# Designing a minibinder against a VanZ family protein

The target is a VanZ family protein from Pontibacterium, possibly a single domain of it: MPFQLRLRQLPFYCLLFIVTYLSTMPSVETPGVDLSDKVLHFLAYFGVTGAAYFGFPKASWRLAVFVILWGIGIELVQWQLPTRMFELLDILANSLGCLAGWQLMKGLRHLYQRIIA

The starting design is a 64-residue minibinder: PFDSLPPDEQKILLFMVSYVKYFLKFFLPLYFDRQYRAARKAGDPELAYRIAIAKKEAERFLDQ

Here is the predicted structure of the unmutated complex.
């Protein structure tokens, strides 16, 4: 897949790599809902999506969908790991983080355009 | 060199570095704390110790 590699895209690739690496590391899972774990999922995808829209400033909603699908793919990989479990709440947390990051970047772009107008 | 770049490019580079740095400064301690608690609950104090060391090293690196 050809990318127009720009320096602005590096934070997205860096954070995506880090989040993916940490998400696939072996980990001891505790039973039940862990709120701190859901906060981590939200923050991870919030940060990644913010970097994504910084690096691809003309991207549409399709970039947010890509990031959400990435999160679903990571959950499927985690289901295959003996120390990790598939959790629908993780997908929800990832998706909410992504949507929040997307909306923040839309808001920041709108504010920036008003300032330079 | 950085100082020879146009001012707009200087601002972009500073933002890029700041974004990654401050995200990791907030995210990594929370990640390591969660992993530390999980290791303690599993009864693995050696893993918990290694996680605590990794957290301190990450914090030191990011405070540069």
């Amino acid at each position: 897949m050809p990318f127009q590699l720009r320096l602005r895209q590096l934070p997205f690739y860096c954070l995506l790599f880090i989040v993916t690496y940490l998400s696939t590391m072996p980990s001891v899972e505790t039973p039940g809902v862990d709120l701190s774990d859901k906060v981590l999922h939200f923050l991870a995808y919030f940060g990644v999506t913010g970097a994504a829209y910084f690096g691809f400033p003309k991207a549409s909603w399709r970039l947010a969908v890509f990031v959400i699908l990435w999160g679903i793919g990571i959950e499927l990989v985690q289901w295959q790991l003996p120390t990790r479990m598939f959790e629908l709440l993780d997908i929800l947390a990832n998706s909410l983080g992504c949507l929040a990051g997307w909306q923040l970047m839309k808001g920041l772009r709108h504010l920036y355009q008003r300032i330079i107008a | 060199p950085f100082d020879s770049l146009p001012p707009d490019e200087q601002k972009i580079l500073l933002f890029m570095v700041s974004y990654v740095k401050y995200f990791l400064k907030f995210f990594l301690p929370l990640y390591f704390d969660r992993q530390y608690r999980a290791a303690r609950k599993a009864g693995d104090p050696e893993l918990a110790y290694r996680i605590a060391i990794a957290k301190k090293e990450a914090e030191r690196f990011l405070d540069q």

The binder's first helix lies along a largely hydrophobic helical surface of the target, including L7, P11, L15, L22, L40, A44 and F54. Toward one end are the target's acidic D34 and D37 and its M25–V28 loop.

All structures here are modeled and every binding effect is a prediction, not a measurement. Each step makes mutations in the working design, the best binder so far, and is compared with it.

## F27L + R34Y

What do leucine at 27 and tyrosine at 34 do? Predicted binding is weaker, so neither is kept. Binder L27 still touches target L40 and A44. Binder Y34 rests against target D37 but cannot replace arginine's salt bridges to E29 and D37, a plausible cost.

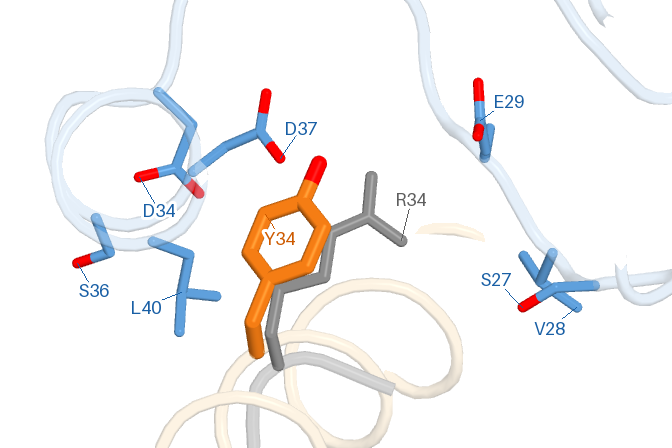
R34Y near target E29, D37 and L40, with the old side chain gray, the new one orange and target residues blue. Throughout, dashed lines are the polar contacts of just the one model drawn; some don't hold up in repeat predictions, and the text doesn't count them.

## L13I + L30F

How does this exchange of hydrophobic side chains fare? It is predicted to be tolerated, with no clear gain, and is not adopted. Both binder positions previously only grazed the target. Now I13 meets target L7, and F30 covers target S36, V39, L40 and L43. Binder R34 loses its salt bridges, perhaps offsetting the added packing.

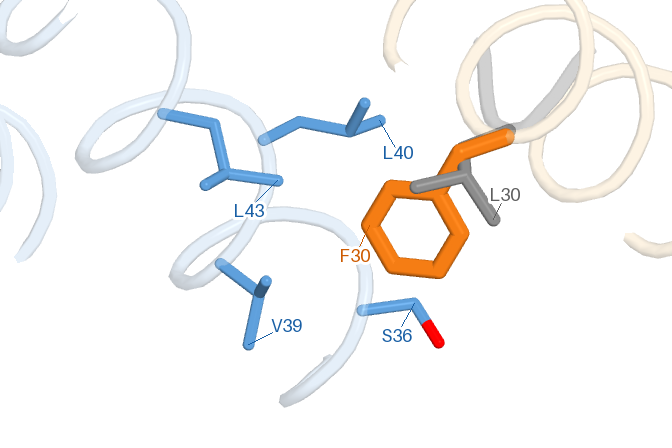
L30F with target S36, V39, L40 and L43.

## M16F + R34L

What follows from a ring at 16 and leucine at 34? Predicted affinity is lower, and the working design stays. Methionine reached target L7, P11 and F54, whereas phenylalanine shifts to L10, P11 and C14. Binder L34 keeps contact with target L40 but offers no charge to the nearby acids. Either change could be responsible.

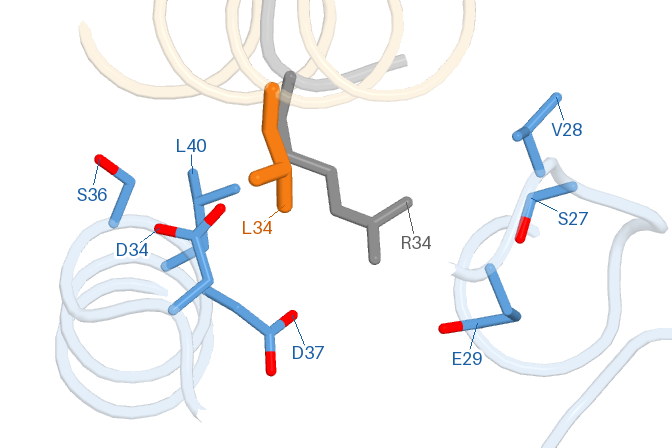
R34L with target E29, D37 and L40.

## M16W + F23E

Can the binder take tryptophan and glutamate here? The pair is predicted to be severely damaging and is discarded. No reliable bound arrangement emerges, so the new contacts are unknown. Binder F23 sat among target L15, L43, A44 and G47, probably a poor home for a charge, and tryptophan may crowd position 16.

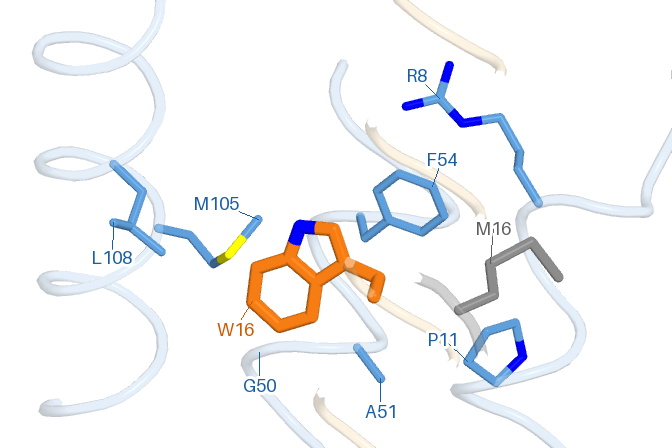
M16W with target R8, P11 and F54.

## D8R + A38S

What happens with arginine at 8 and serine at 38? Predicted binding is stronger, and both enter the working design. Binder D8 had no stable partner, while the longer arginine hydrogen-bonds to target Q4. Binder A38 simply rested on target V28, while serine hydrogen-bonds to S27 and the V28 backbone. These polar links may secure both ends of the interface.

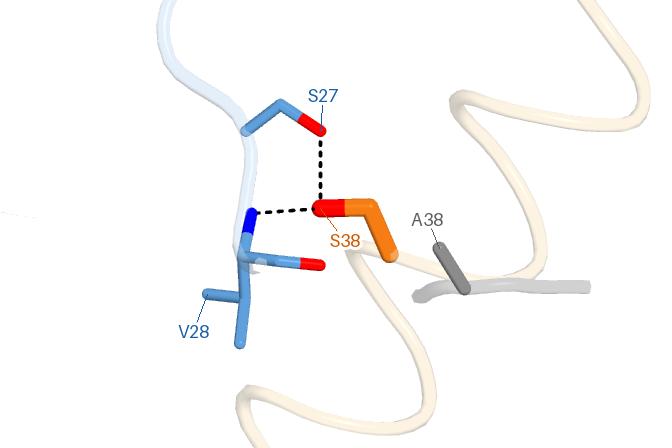
A38S with target S27 and V28.

## F15V + R34K

Will valine and lysine serve in these places? The mutations are predicted to be damaging and are dropped. Binder V15 still touches target F54, though with a smaller side chain. Lysine at 34 retains the charge, yet loses arginine's salt bridges to target E29 and D37 and its hydrogen bond to S27. Arginine's reach and forked tip may matter.

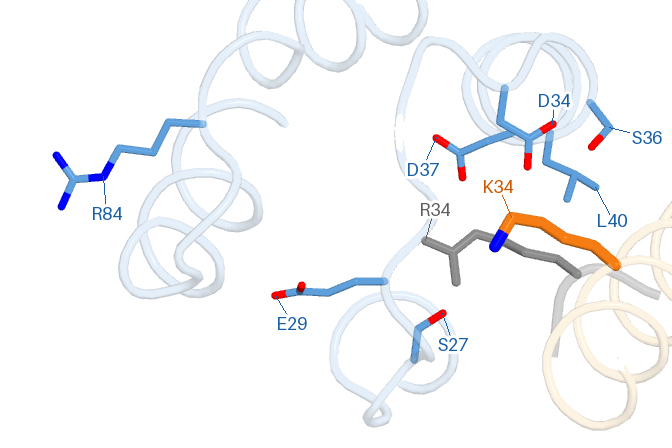
R34K with target S27, E29, D37 and L40.

## F27L + S38A

What about leucine at 27 with alanine restored at 38? Predicted affinity falls, leaving the working design unchanged. Binder L27 holds target L40 and A44 but loses the ring's contacts with L22 and L43. Alanine, lacking a hydroxyl, barely reaches the target loop that serine bonded to. Both losses could contribute.

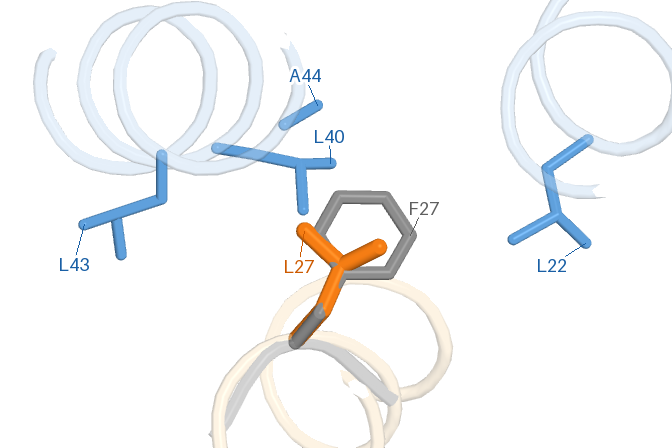
F27L with target L22, L40, L43 and A44.

## I12N + V20F

How do an amide at 12 and a ring at 20 perform? Weaker binding is predicted, so both are set aside. Binder position 12 moves from target Q4 to F54. Binder position 20 trades target P11 for I18 while keeping L15, and binder L24 loses I18. The ring may displace its neighbor's packing.

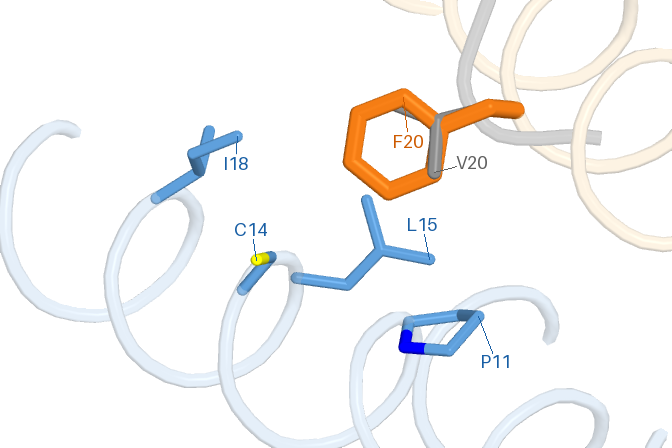
V20F with target P11, L15 and I18.

## E9L + F27Y

What comes of leucine at 9 and tyrosine at 27? The pair is predicted to be advantageous and is carried forward. Binder E9 lay against target Q4, while leucine only brushes Q4 and L7. Binder Y27 keeps a ring against target L22, L40 and A44, with no new hydrogen bond evident. The contacts do not explain the gain.

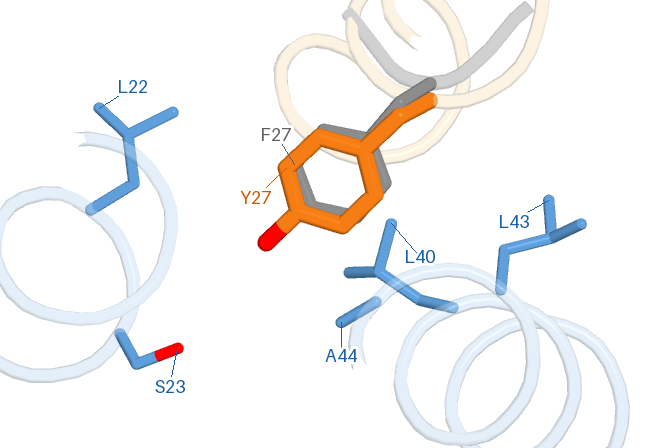
F27Y with target L22, L40 and A44.

## M16N + K41G

What if both side chains get shorter? Predicted affinity is higher, and the working design takes both. Binder N16 gives up methionine's packing on target L7, L10 and F54, but keeps P11 and hydrogen-bonds to the L7 backbone. Glycine at 41 loses lysine's contacts with target V28 and T30. Binder L9 now settles on target F3 and Q4, so a closer fit at that end may outweigh the losses.

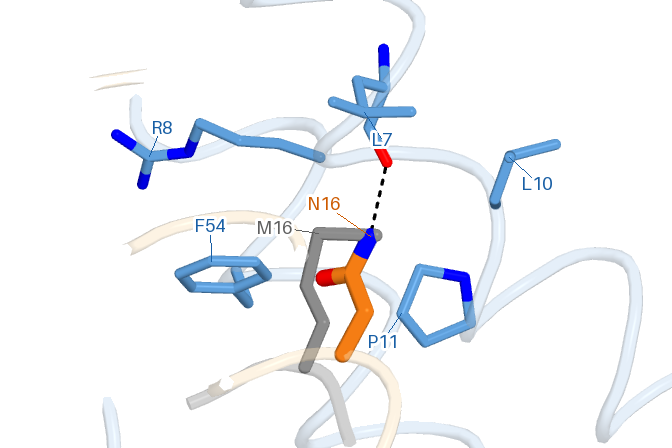
M16N with target L7, L10, P11 and F54.

## F15Y + Y31F

Does it matter which ring carries a hydroxyl? The swap is predicted to be tolerated, leaving affinity about level, and is not retained. Binder Y15 meets target F54 as phenylalanine did. Binder F31 loses the hydrogen bond to the target L22 backbone and trades L40 for M25, but still lies against L22. That bond appears dispensable in this combination.

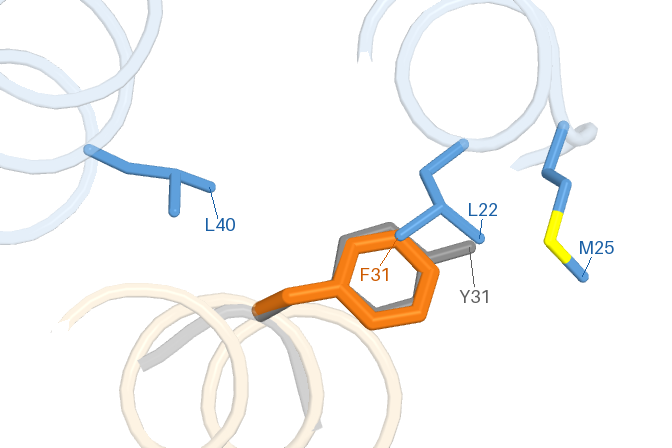
Y31F with target L22, M25 and L40.

## L13E + L24F

How do glutamate at 13 and phenylalanine at 24 fare? Predicted binding weakens, and neither is kept. Leucine at 13 packed against target L7, which glutamate hardly touches. Binder F24 adds target L15 to its I18 contact, but binder F23 and Y27 both lose target L43. The extra bulk may disturb neighboring rings.

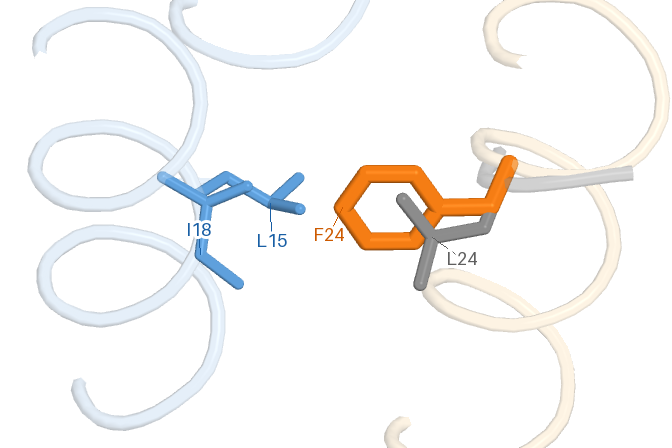
L24F with target L15 and I18.

## Y27R + Y31F

What does arginine at 27 do alongside phenylalanine at 31? Predicted affinity is far lower, and the pair is rejected. The modeled complex is too uncertain to assign contacts. Since Y31F was tolerated in another pairing, suspicion falls on Y27R, which brings a charge to the hydrophobic patch of target L22, L40, L43 and A44.

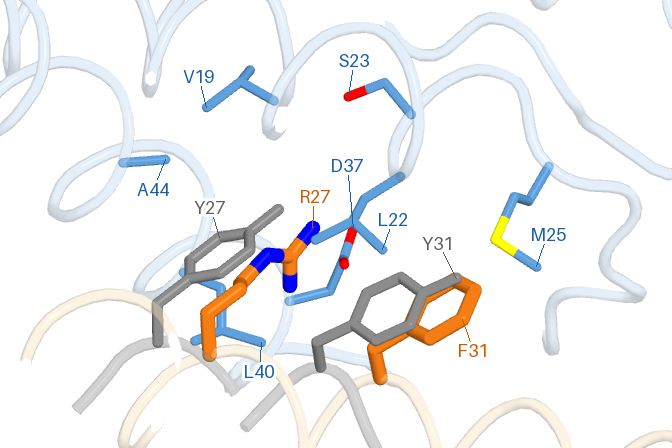
Y27R and Y31F with target L22, M25, L40 and A44.

## F23Q + Q35Y

Can glutamine and tyrosine fill these positions? Much weaker binding is predicted, so the working design stands. Binder Q23 hydrogen-bonds to the target L43 backbone but loses phenylalanine's packing on V19, L43 and A44. Binder Y35 loses glutamine's bond to the target P26 backbone and only skims the loop. One new hydrogen bond apparently cannot repay these losses.

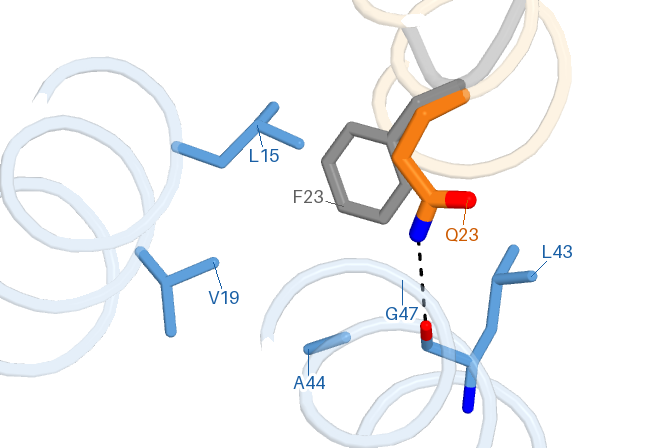
F23Q with target L15, V19, L43, A44 and G47.

## L24S + Q35K

What is the effect of serine at 24 and lysine at 35? They are predicted to be highly damaging and are dropped. Binder S24 no longer reaches target I18. Binder K35 exchanges the target P26 backbone bond for one to S27, and sits near the positive target R84. Lost packing and charge repulsion may both contribute.

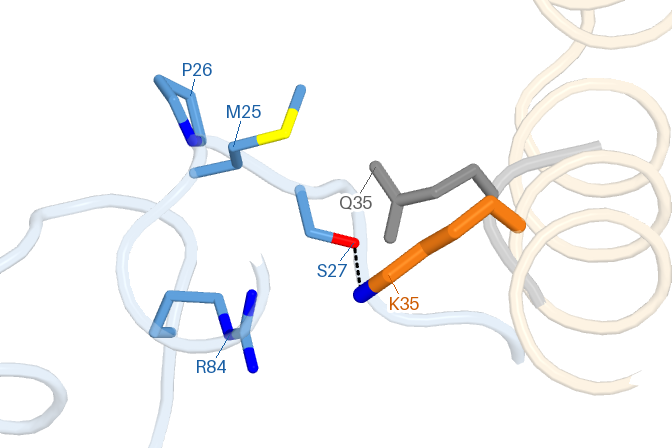
Q35K with target P26, S27 and R84.

## Y19W + Q35V

How does a larger ring at 19 fare with valine at 35? Predicted affinity is lower, and both are left out. Binder W19 gains target F46 and L104, but loses L15 and the backbone hydrogen bond to A51. Binder V35 lets go of target P26. Binder R8 and L9 also lose packing, suggesting that the helix sits differently.

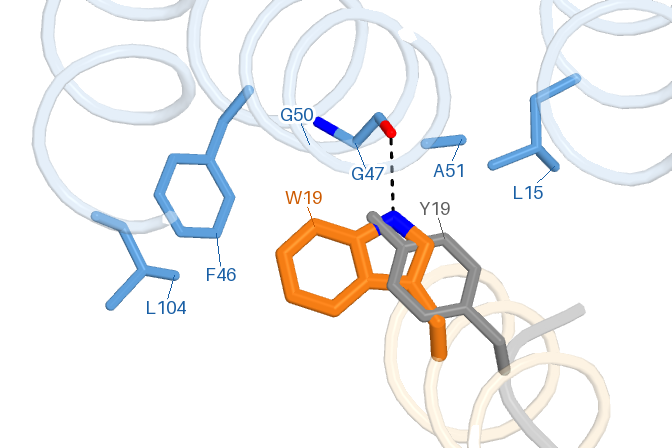
Y19W with target L15, F46, G47, A51 and L104.

## I12E + R34H

What do glutamate at 12 and histidine at 34 bring? Predicted binding is far weaker, and neither is adopted. Isoleucine touched target Q4, L7 and R8, while glutamate keeps only R8. Binder H34, shorter than arginine and mostly uncharged, touches target D37 and L40 without the salt bridge. Both regions probably loosen.

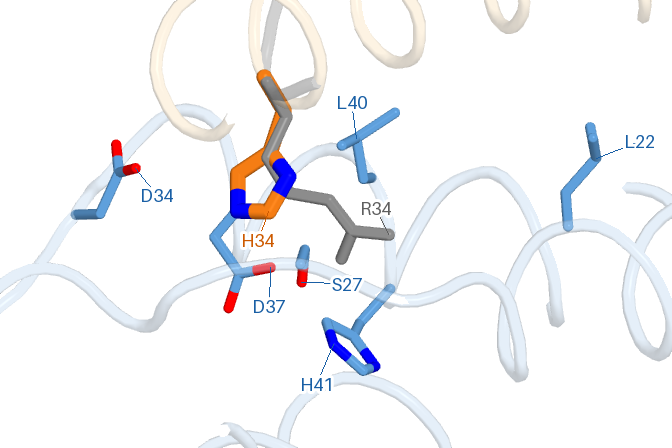
R34H with target D34, D37 and L40.

## What this target wants

The best design carries D8R + E9L + M16N + F27Y + A38S + K41G: PFDSLPPRLQKILLFNVSYVKYFLKFYLPLYFDRQYRSARGAGDPELAYRIAIAKKEAERFLDQ

Its modeled interface is confident, and its predicted binding is far stronger than the starting design's.

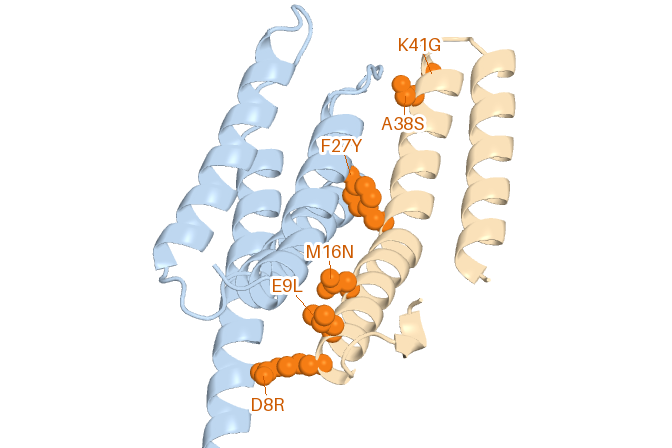
The final complex, with the target pale blue, the binder pale orange and side chains that differ from the start as orange spheres.

Because mutations came in pairs, single-position preferences are inferences. The predictions favor an aromatic core on the binder: Y19 against target G47, G50 and A51, F23 against L15, V19 and A44, and Y27 against L22 and L40. Rings at binder 15 and 31 flank this core, and aliphatic I12, L13, V20 and L24 fill in beside it.

Around the core, they favor well-placed polar groups: binder R8 for target Q4, N16 for the L7 backbone, R34 for D37, and Q35 and S38 for the P26–V28 loop. Every replacement at 34 or 35 comes with weaker predicted binding, although R34's salt bridges disappear once without a net penalty.

The predictions argue against a polar side chain at binder 12 or 23, leucine or arginine at 27, bulkier rings at 16, 19, 20 or 24, and a positive charge at 35 beside target R84.